Side-chain preferences of a minibinder against a polyketide synthase dehydratase domain

The surface covered by the binder had two adjoining parts. One was formed by helices and loops, where small alanine and glycine residues lay among larger hydrophobic side chains, a histidine and aspartates. The other was the edge of a strand, with alternating side chains and backbone groups available for hydrogen bonding. This surface belonged to a polyketide synthase dehydratase domain-containing protein from Actinoalloteichus, of which the sequence used here may represent a single domain.

Target sequence: WLQPTGLSGNPGRLGLEASEHPLLGAVLGLAGSGDLALTGRVSLDSWPWLADHQVLGSVLVPGAALADLALYAGQQSGCPVLEELTLEAPLVLRENEKPTVQIVVEAGEDSGRSTINIHSRRTGDDDWVRHATGVLA

The starting design was a minibinder of 70 residues: RRYREFADRLAEAIAEGRMRVKIRARDFASDAYLAEFFEEVLRALLRRGLYEDAEAFTRAFLEYLRRRRQ

Co-folded model of the target and the binder:
Amino acid sequence: WLQPTGLSGNPGRLGLEASEHPLLGAVLGLAGSGDLALTGRVSLDSWPWLADHQVLGSVLVPGAALADLALYAGQQSGCPVLEELTLEAPLVLRENEKPTVQIVVEAGEDSGRSTINIHSRRTGDDDWVRHATGVLA
Amino acid sequence: RRYREFADRLAEAIAEGRMRVKIRARDFASDAYLAEFFEEVLRALLRRGLYEDAEAFTRAFLEYLRRRRQ
């Protein structure tokens, strides 16, 4: 089990639940919709071993890590099976960056199925970049 | 080395039926990324002796690549 290399703030003080996944900090249920949001920061400072994962010369969060995050989010939302995963833009990690990763699980019209989206946003950016979409059941 | 623990957990999920081997990519930045993803998961399946799952995973990936080119 991977562990972060720093002390995080206590999400409970903000009405959030702590996440047990190494790349996530908190879990939040959205009122009304039943959607679940999971969020955390990823950085080479916290996870220096990611620097060894390079594709075409760029340090990337592994696609397997995105799939693992999707499985974790599914367990948290009562849909523990990952049926589909579409990998989109890679999440590039650079020195001194701590992008926020956000995962949203949206309950579908069918009971027991959900869609998942994984995004990140760099500090100072207004726009989110989508890295993966999928179907959970 | 430690980043490969993600692929090990996926191999276990595949063996337990918690992950179907239906993987896609949306755009061209993805070919090397997909290849790396496939390799990491396949190697994890092989390290765990999950040869039938490795065969199924490979077949599904090749089928996806064929469809993508049409």

All structures were predicted, and every statement about binding rests on computation from those structures rather than on measurement. In the starting model, the binder's first helix lay across target W49, A64, A65 and D68. An extended segment, from binder R18 to R26, formed backbone hydrogen bonds with target L82, L85 and L87, and the second helix met the region around target H53, V55 and G63. Each trial introduced a mutation into the reference, the best design found up to that point, and was compared with it.

The first trial made A32V in the binder's second helix, and the variant was predicted to bind less strongly than the reference. A32 had rested against target L56, whereas the valine touched target V55 instead. New contacts appeared elsewhere, including one between binder F37 and target A67, without bringing a net benefit. Valine is branched close to the backbone and suits a helix less well than alanine, which may explain the loss. The starting design remained the reference.

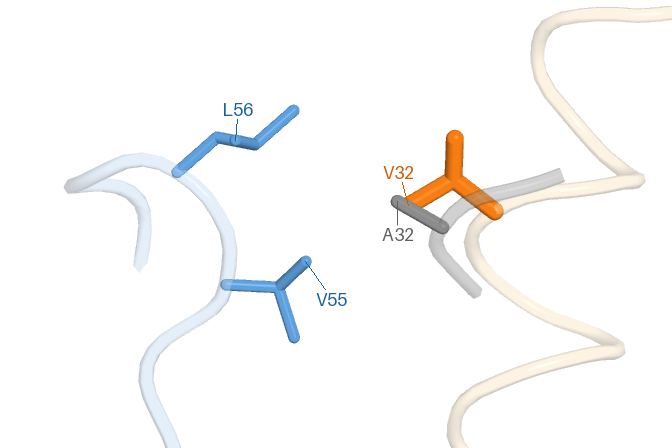
A32V beside target V55 and L56, with the old side chain in gray, the new one in orange and target residues in blue. Dashes in these pictures mark polar contacts in a single prediction; the discussion ignores those that don't recur across predictions.

The second trial made E36D in the same helix, and the modelled binding was likely tighter than that of the reference. Like the glutamate, the aspartate formed a hydrogen bond with target H53 and lay against H53 and V55, so the contacts alone did not account for the gain. One possibility is that the shorter side chain held its carboxylate in place with less loss of flexibility. E36D was carried forward in the new reference.

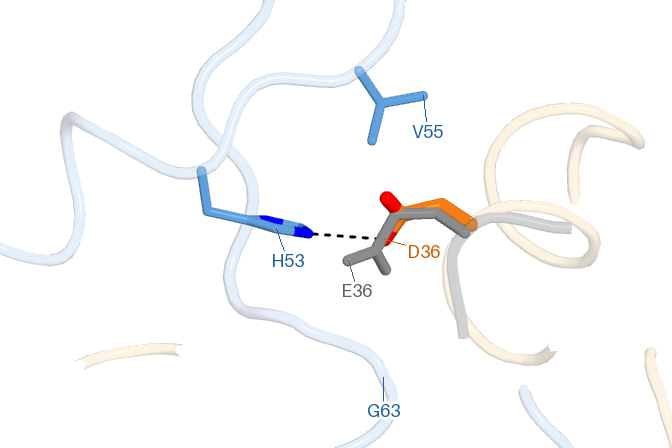
E36D with target H53, V55 and G63.

In the third trial, F37E, at the next position along the helix, was predicted to underperform the reference by a wide margin. The phenylalanine had covered target G63, A64 and L87. The glutamate stayed against G63 and formed a hydrogen bond with its backbone, but lost A64 and L87. That bond was probably poor compensation for removing an aromatic ring and bringing a charge into a largely nonpolar site.

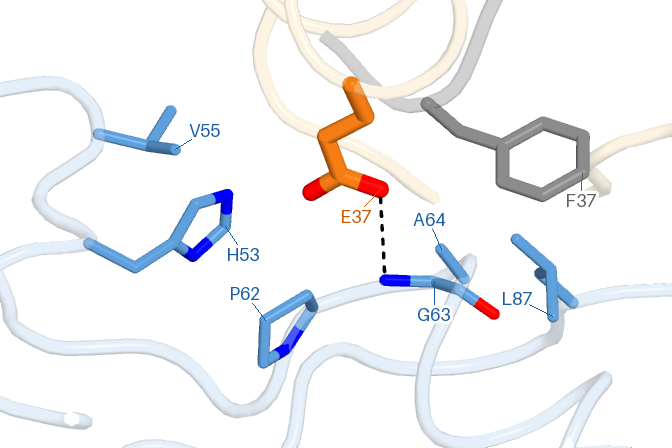
F37E with target H53, V55, P62, G63, A64 and L87.

The fourth trial made A32P, and this variant appeared in the predictions to bind far less strongly than the reference. The alanine had touched target L56, but the proline variant could not be placed reliably on the target, so its contacts were unknown. Proline lacks a backbone amide hydrogen and restricts the chain, and it may have distorted the second helix. Together with A32V, the result suggested that the small, helix-favouring alanine suited this position.

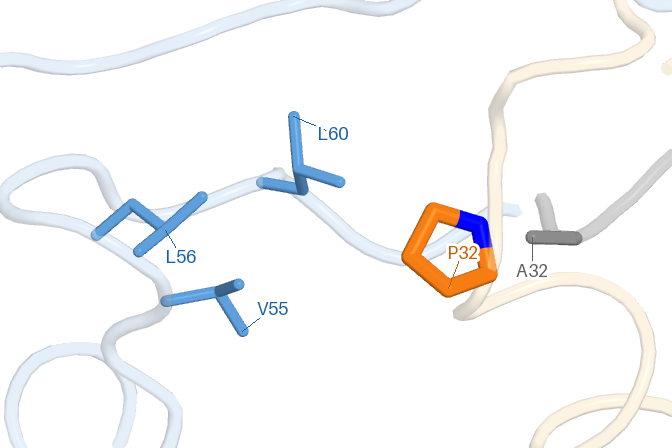
A32P with target V55, L56 and L60.

The fifth trial made R24T in the binder's strand, with predicted binding likely on par with the reference. The arginine had formed a salt bridge with target E84 and lain against T86. The threonine gave up the salt bridge, formed a hydrogen bond with T86 and kept the backbone hydrogen bonds to target L85 and L87. The salt bridge thus seemed replaceable, at least by a residue well suited to strands. With no clear gain, R24 was retained.

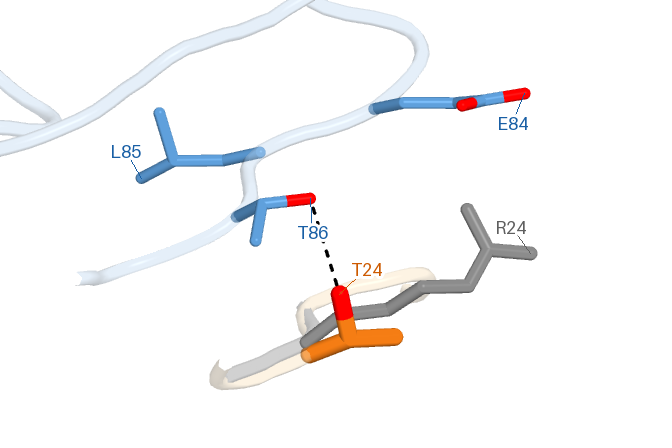
R24T with target E84, L85 and T86.

In the sixth trial, K22R, in the loop just before the strand, matched the reference in predicted binding. The lysine had lain against target E84, a contact the arginine did not make, while the backbone hydrogen bond to target L85 persisted. The backbone interaction may have mattered more here than the choice between two long, positive side chains. The reference was unchanged.

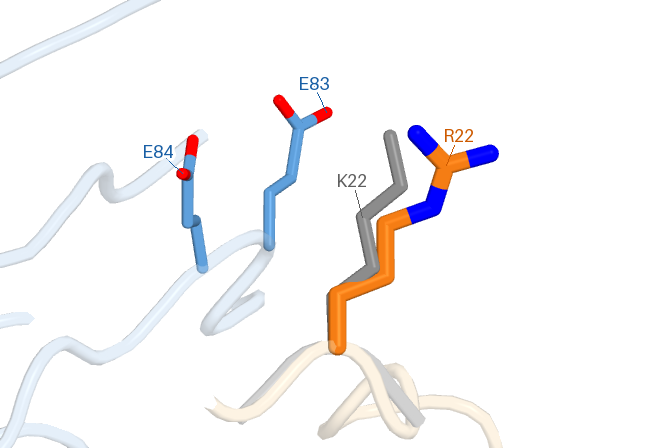
K22R with target E83 and E84.

The seventh trial made V21Y in the same loop, and the variant was expected to bind more strongly than the reference. Neither the valine nor the tyrosine made a persistent contact with the target, so the interface offered no direct explanation. The larger ring may have improved packing within the binder and steadied the segment that paired with the target strand, although this was conjecture. V21Y was kept, and the reference now carried both E36D and V21Y.

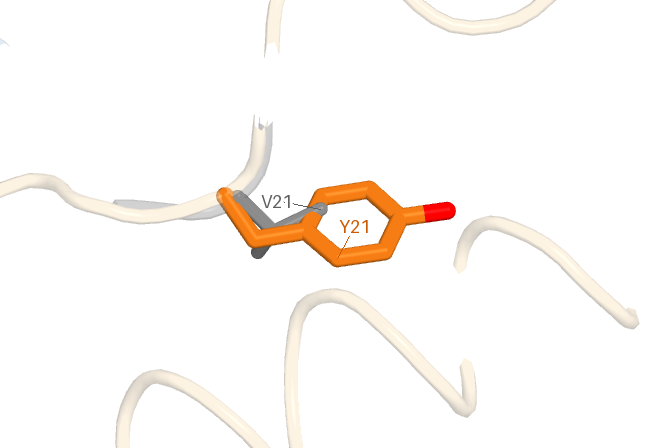
V21Y, with no target residue close enough to be drawn.

The eighth trial made R9L in the binder's first helix, and the computed binding was likely much looser than that of the reference. The arginine had lain against target D68 and formed a salt bridge with it, whereas the leucine only grazed that residue. Contacts also shifted along the helix: binder Y3 lost target D52 and H53, and binder F6 lost target L23 while gaining W47 and P62. Leaving the aspartate without its charged partner probably altered how the helix sat.

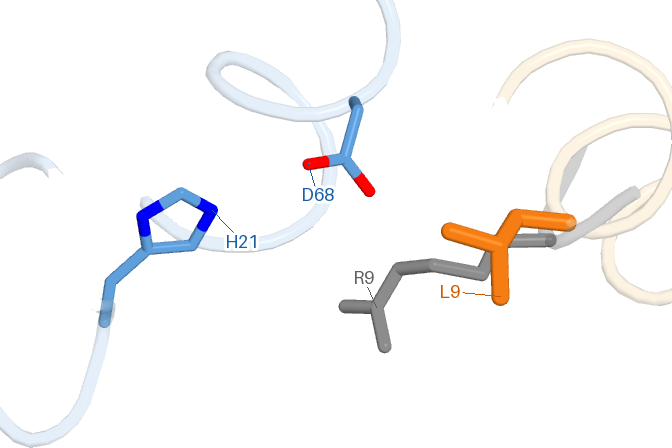
R9L with target H21 and D68.

In the ninth trial, A13L, a turn further along the first helix, fell far short of the reference in predicted binding. Both alanine and leucine touched target L71, so the added bulk found no new partner. Meanwhile binder Y3, F6 and R9 lost close packing with target D52, L23 and D68, respectively. The leucine may have acted as a wedge, displacing a helix that needed to lie close to the target.

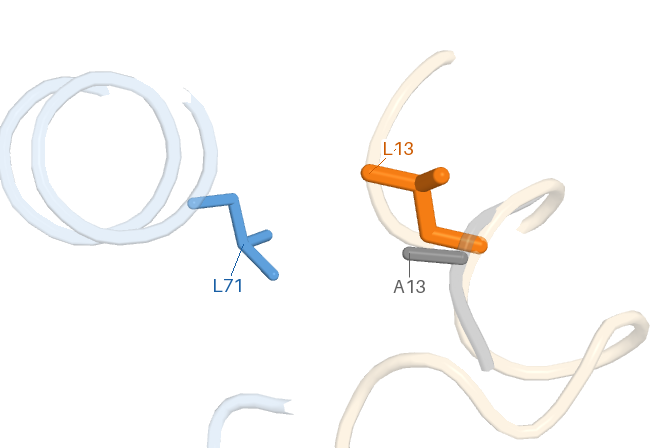
A13L with target L71.

The tenth trial made F6M in the first helix, and the models indicated weaker binding than for the reference. The phenylalanine had spanned target L23, W49, A64, A65 and D68, of which the methionine retained only W49 and A65. Binder Y3 gained a hydrogen bond to target H53, but binder Y33 lost its bond to the backbone of target G63. Although still hydrophobic, the slender, flexible methionine apparently could not fill the space occupied by a flat ring.

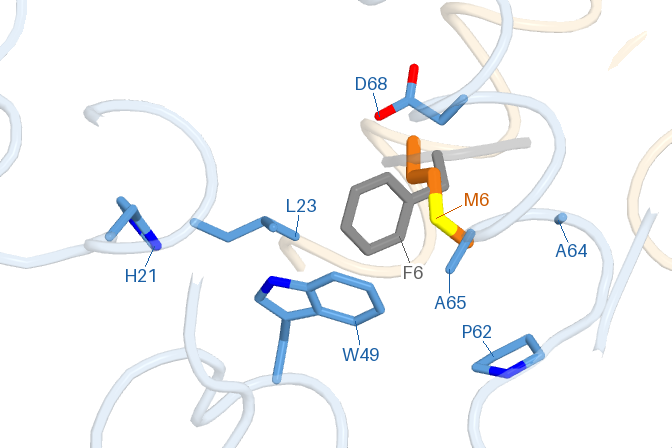
F6M with target H21, L23, W49, P62, A64, A65 and D68.

The eleventh trial made Y3N near the start of that helix, and binding was predicted to be looser than for the reference. The tyrosine had lain against target W49, D52, H53 and P62. The asparagine kept W49 and P62 and added a hydrogen bond to the W49 backbone, but no longer reached D52 or H53. As with F37E, a new polar interaction did not seem to repay the loss of an aromatic surface.

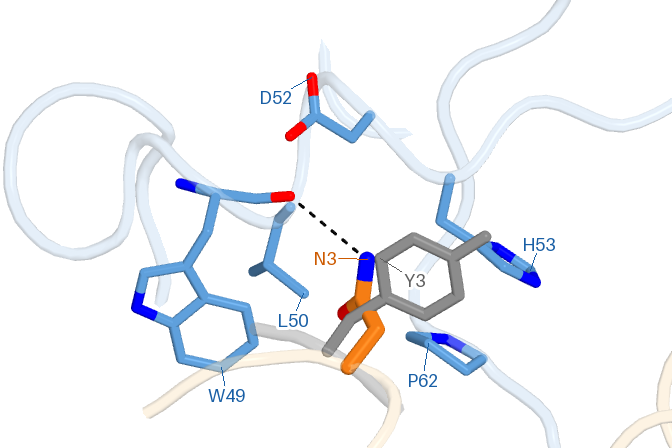
Y3N with target W49, L50, D52, H53 and P62.

In the twelfth trial, A7M, also in the first helix, was computed to underperform the reference substantially. The alanine had made only glancing contact with target A64, and the methionine pressed against it more fully. Binder M19 and Y33 gained contacts too, but binder Y3, F6 and R9 lost the same packing as in A13L. This shared pattern suggested that extra bulk beneath the helix disturbed its seating, even when the new side chain made a contact of its own.

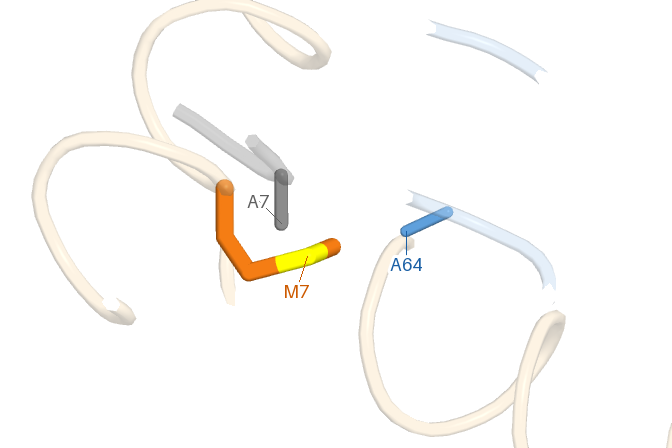
A7M with target A64.

The thirteenth trial made R9S, and the variant appeared in the models to bind less strongly than the reference. The serine replaced the salt bridge to target D68 with a hydrogen bond, while binder D36 lost its hydrogen bond to target H53 and binder A32 lost target L56. The predicted penalty was smaller than for R9L. The series was consistent with D68 favouring a positive partner, with a neutral hydrogen-bond donor serving as a partial substitute.

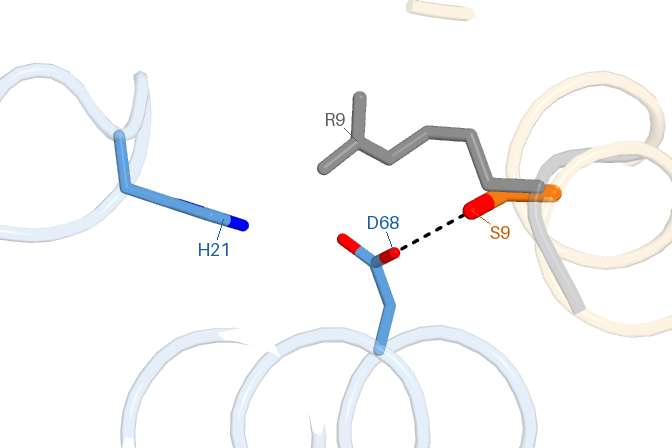
R9S with target H21 and D68.

The fourteenth trial made F37R, for which modelled binding was likely far looser than for the reference. No dependable arrangement of the complex emerged, so it was unclear what became of the site at target G63, A64 and L87 that the phenylalanine had occupied. Since glutamate had also fared very poorly there, the site seemed to need a hydrophobic group and to resist a charge of either sign.

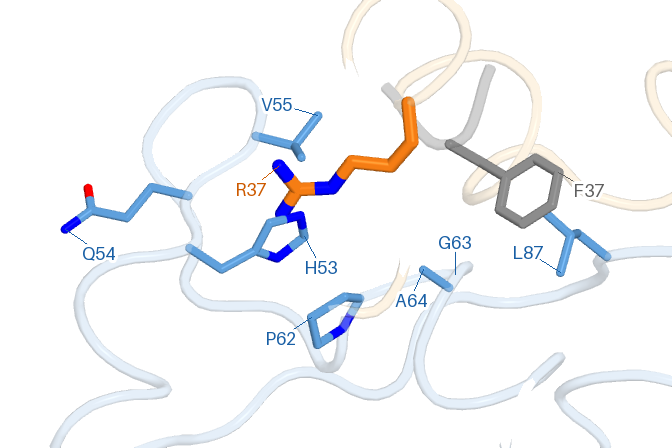
F37R laid onto the earlier design's pose, with target H53, Q54, V55, P62, G63, A64 and L87.

In the fifteenth trial, D36N ranked below the reference in predicted binding. The aspartate had formed a hydrogen bond with target H53 and lain against H53 and V55, whereas the asparagine held no lasting contact with the target. Binder A32 also lost target L56. Because the two side chains are almost the same size, the difference pointed to the carboxylate, which can accept a strong hydrogen bond from histidine.

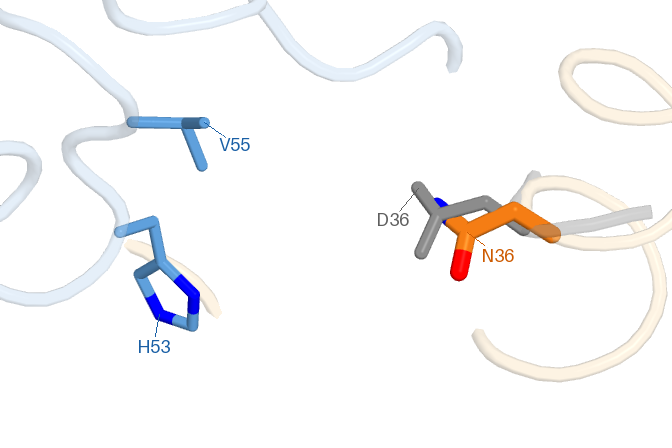
D36N with target H53 and V55.

The sixteenth trial made R24G, and the variant was predicted to bind more weakly than the reference. The backbone hydrogen bonds to target L85 and L87 survived, but the arginine's contact with target T86 disappeared, as did the packing of binder D36 against target H53. Since threonine had been tolerated, the position probably needed a side chain that met T86 and supported the strand, and the flexible glycine offered neither.

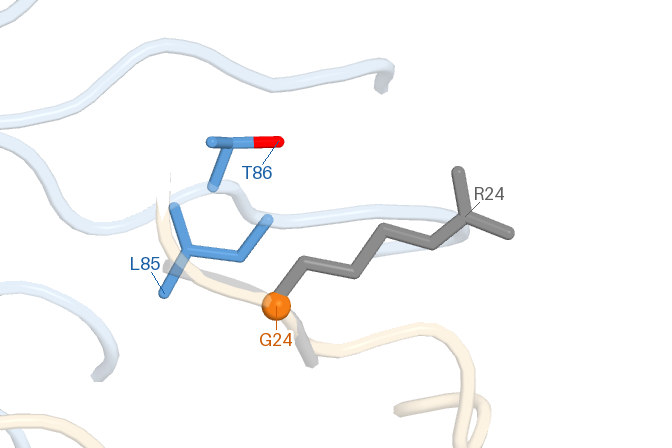
R24G with target L85 and T86.

The seventeenth trial made D36G, and the computed binding was likely looser than that of the reference. Removing the side chain abolished the contacts with target H53 and V55, and the changes elsewhere resembled those seen with D36N. Glycine may also have weakened the helix. Across the residues tried at this position, only the acidic ones engaged H53, and the shorter of them was favoured.

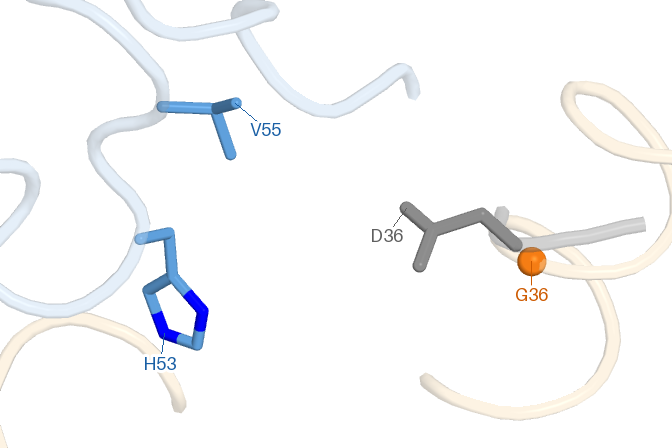
D36G with target H53 and V55.

In the eighteenth trial, K22R, now made in the design carrying V21Y, again matched the reference in predicted binding. Here the lysine had formed a salt bridge with target E84. The arginine formed one with target E83 instead, while still touching E84 and keeping the backbone hydrogen bond to target L85. The neighbouring glutamates appeared to be interchangeable partners, and K22 was retained.

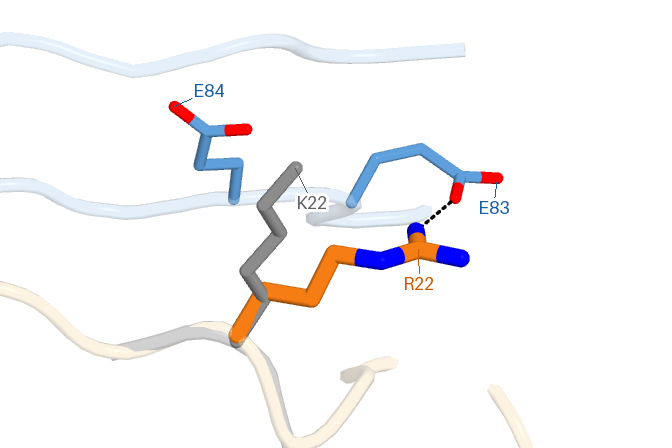
K22R with target E83 and E84.

The best design overall therefore differed from the start by E36D and V21Y. Its predicted binding was far better than that of the starting design, and its interface was modelled with confidence.

Final sequence: RRYREFADRLAEAIAEGRMRYKIRARDFASDAYLADFFEEVLRALLRRGLYEDAEAFTRAFLEYLRRRRQ

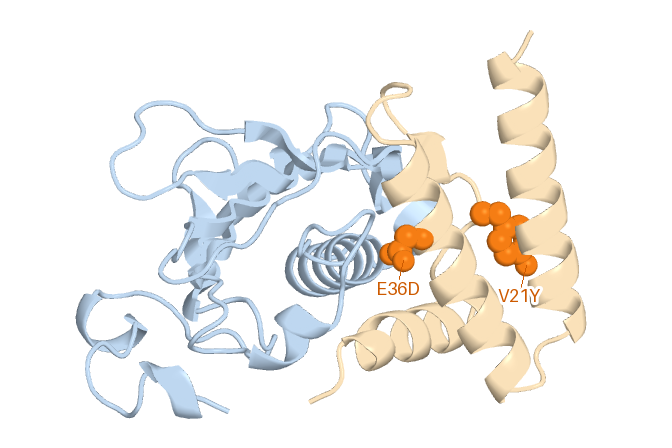
The whole final complex, with the target in pale blue, the binder in pale orange and the side chains that differ from the start as orange spheres.

Taken together, the predictions favoured a binder that laid aromatic rings over the target's helices and loops: Y3 against target W49, D52, H53 and P62, F6 against target L23, W49, A64 and A65, and F37 against target G63, A64 and L87. Binder Y33 also lay in this region and bonded to the target backbone at V61 and G63, although it was never varied. Charge was favoured at specific sites, with arginine at binder position 9 facing target D68 and aspartate at position 36 facing target H53. Along the target strand, backbone pairing with L82, L85 and L87 was accompanied by more latitude, with lysine or arginine at binder position 22 and arginine or threonine at position 24. Tyrosine was preferred to valine at position 21 despite making no steady target contact.

The predictions argued against replacing the alanines at binder positions 7, 13 and 32 with the bulkier or more constrained residues tried. They also disfavoured a charge at position 37, the loss of the ring at position 3 or 6, neutral residues at positions 9 and 36, and glycine in the strand.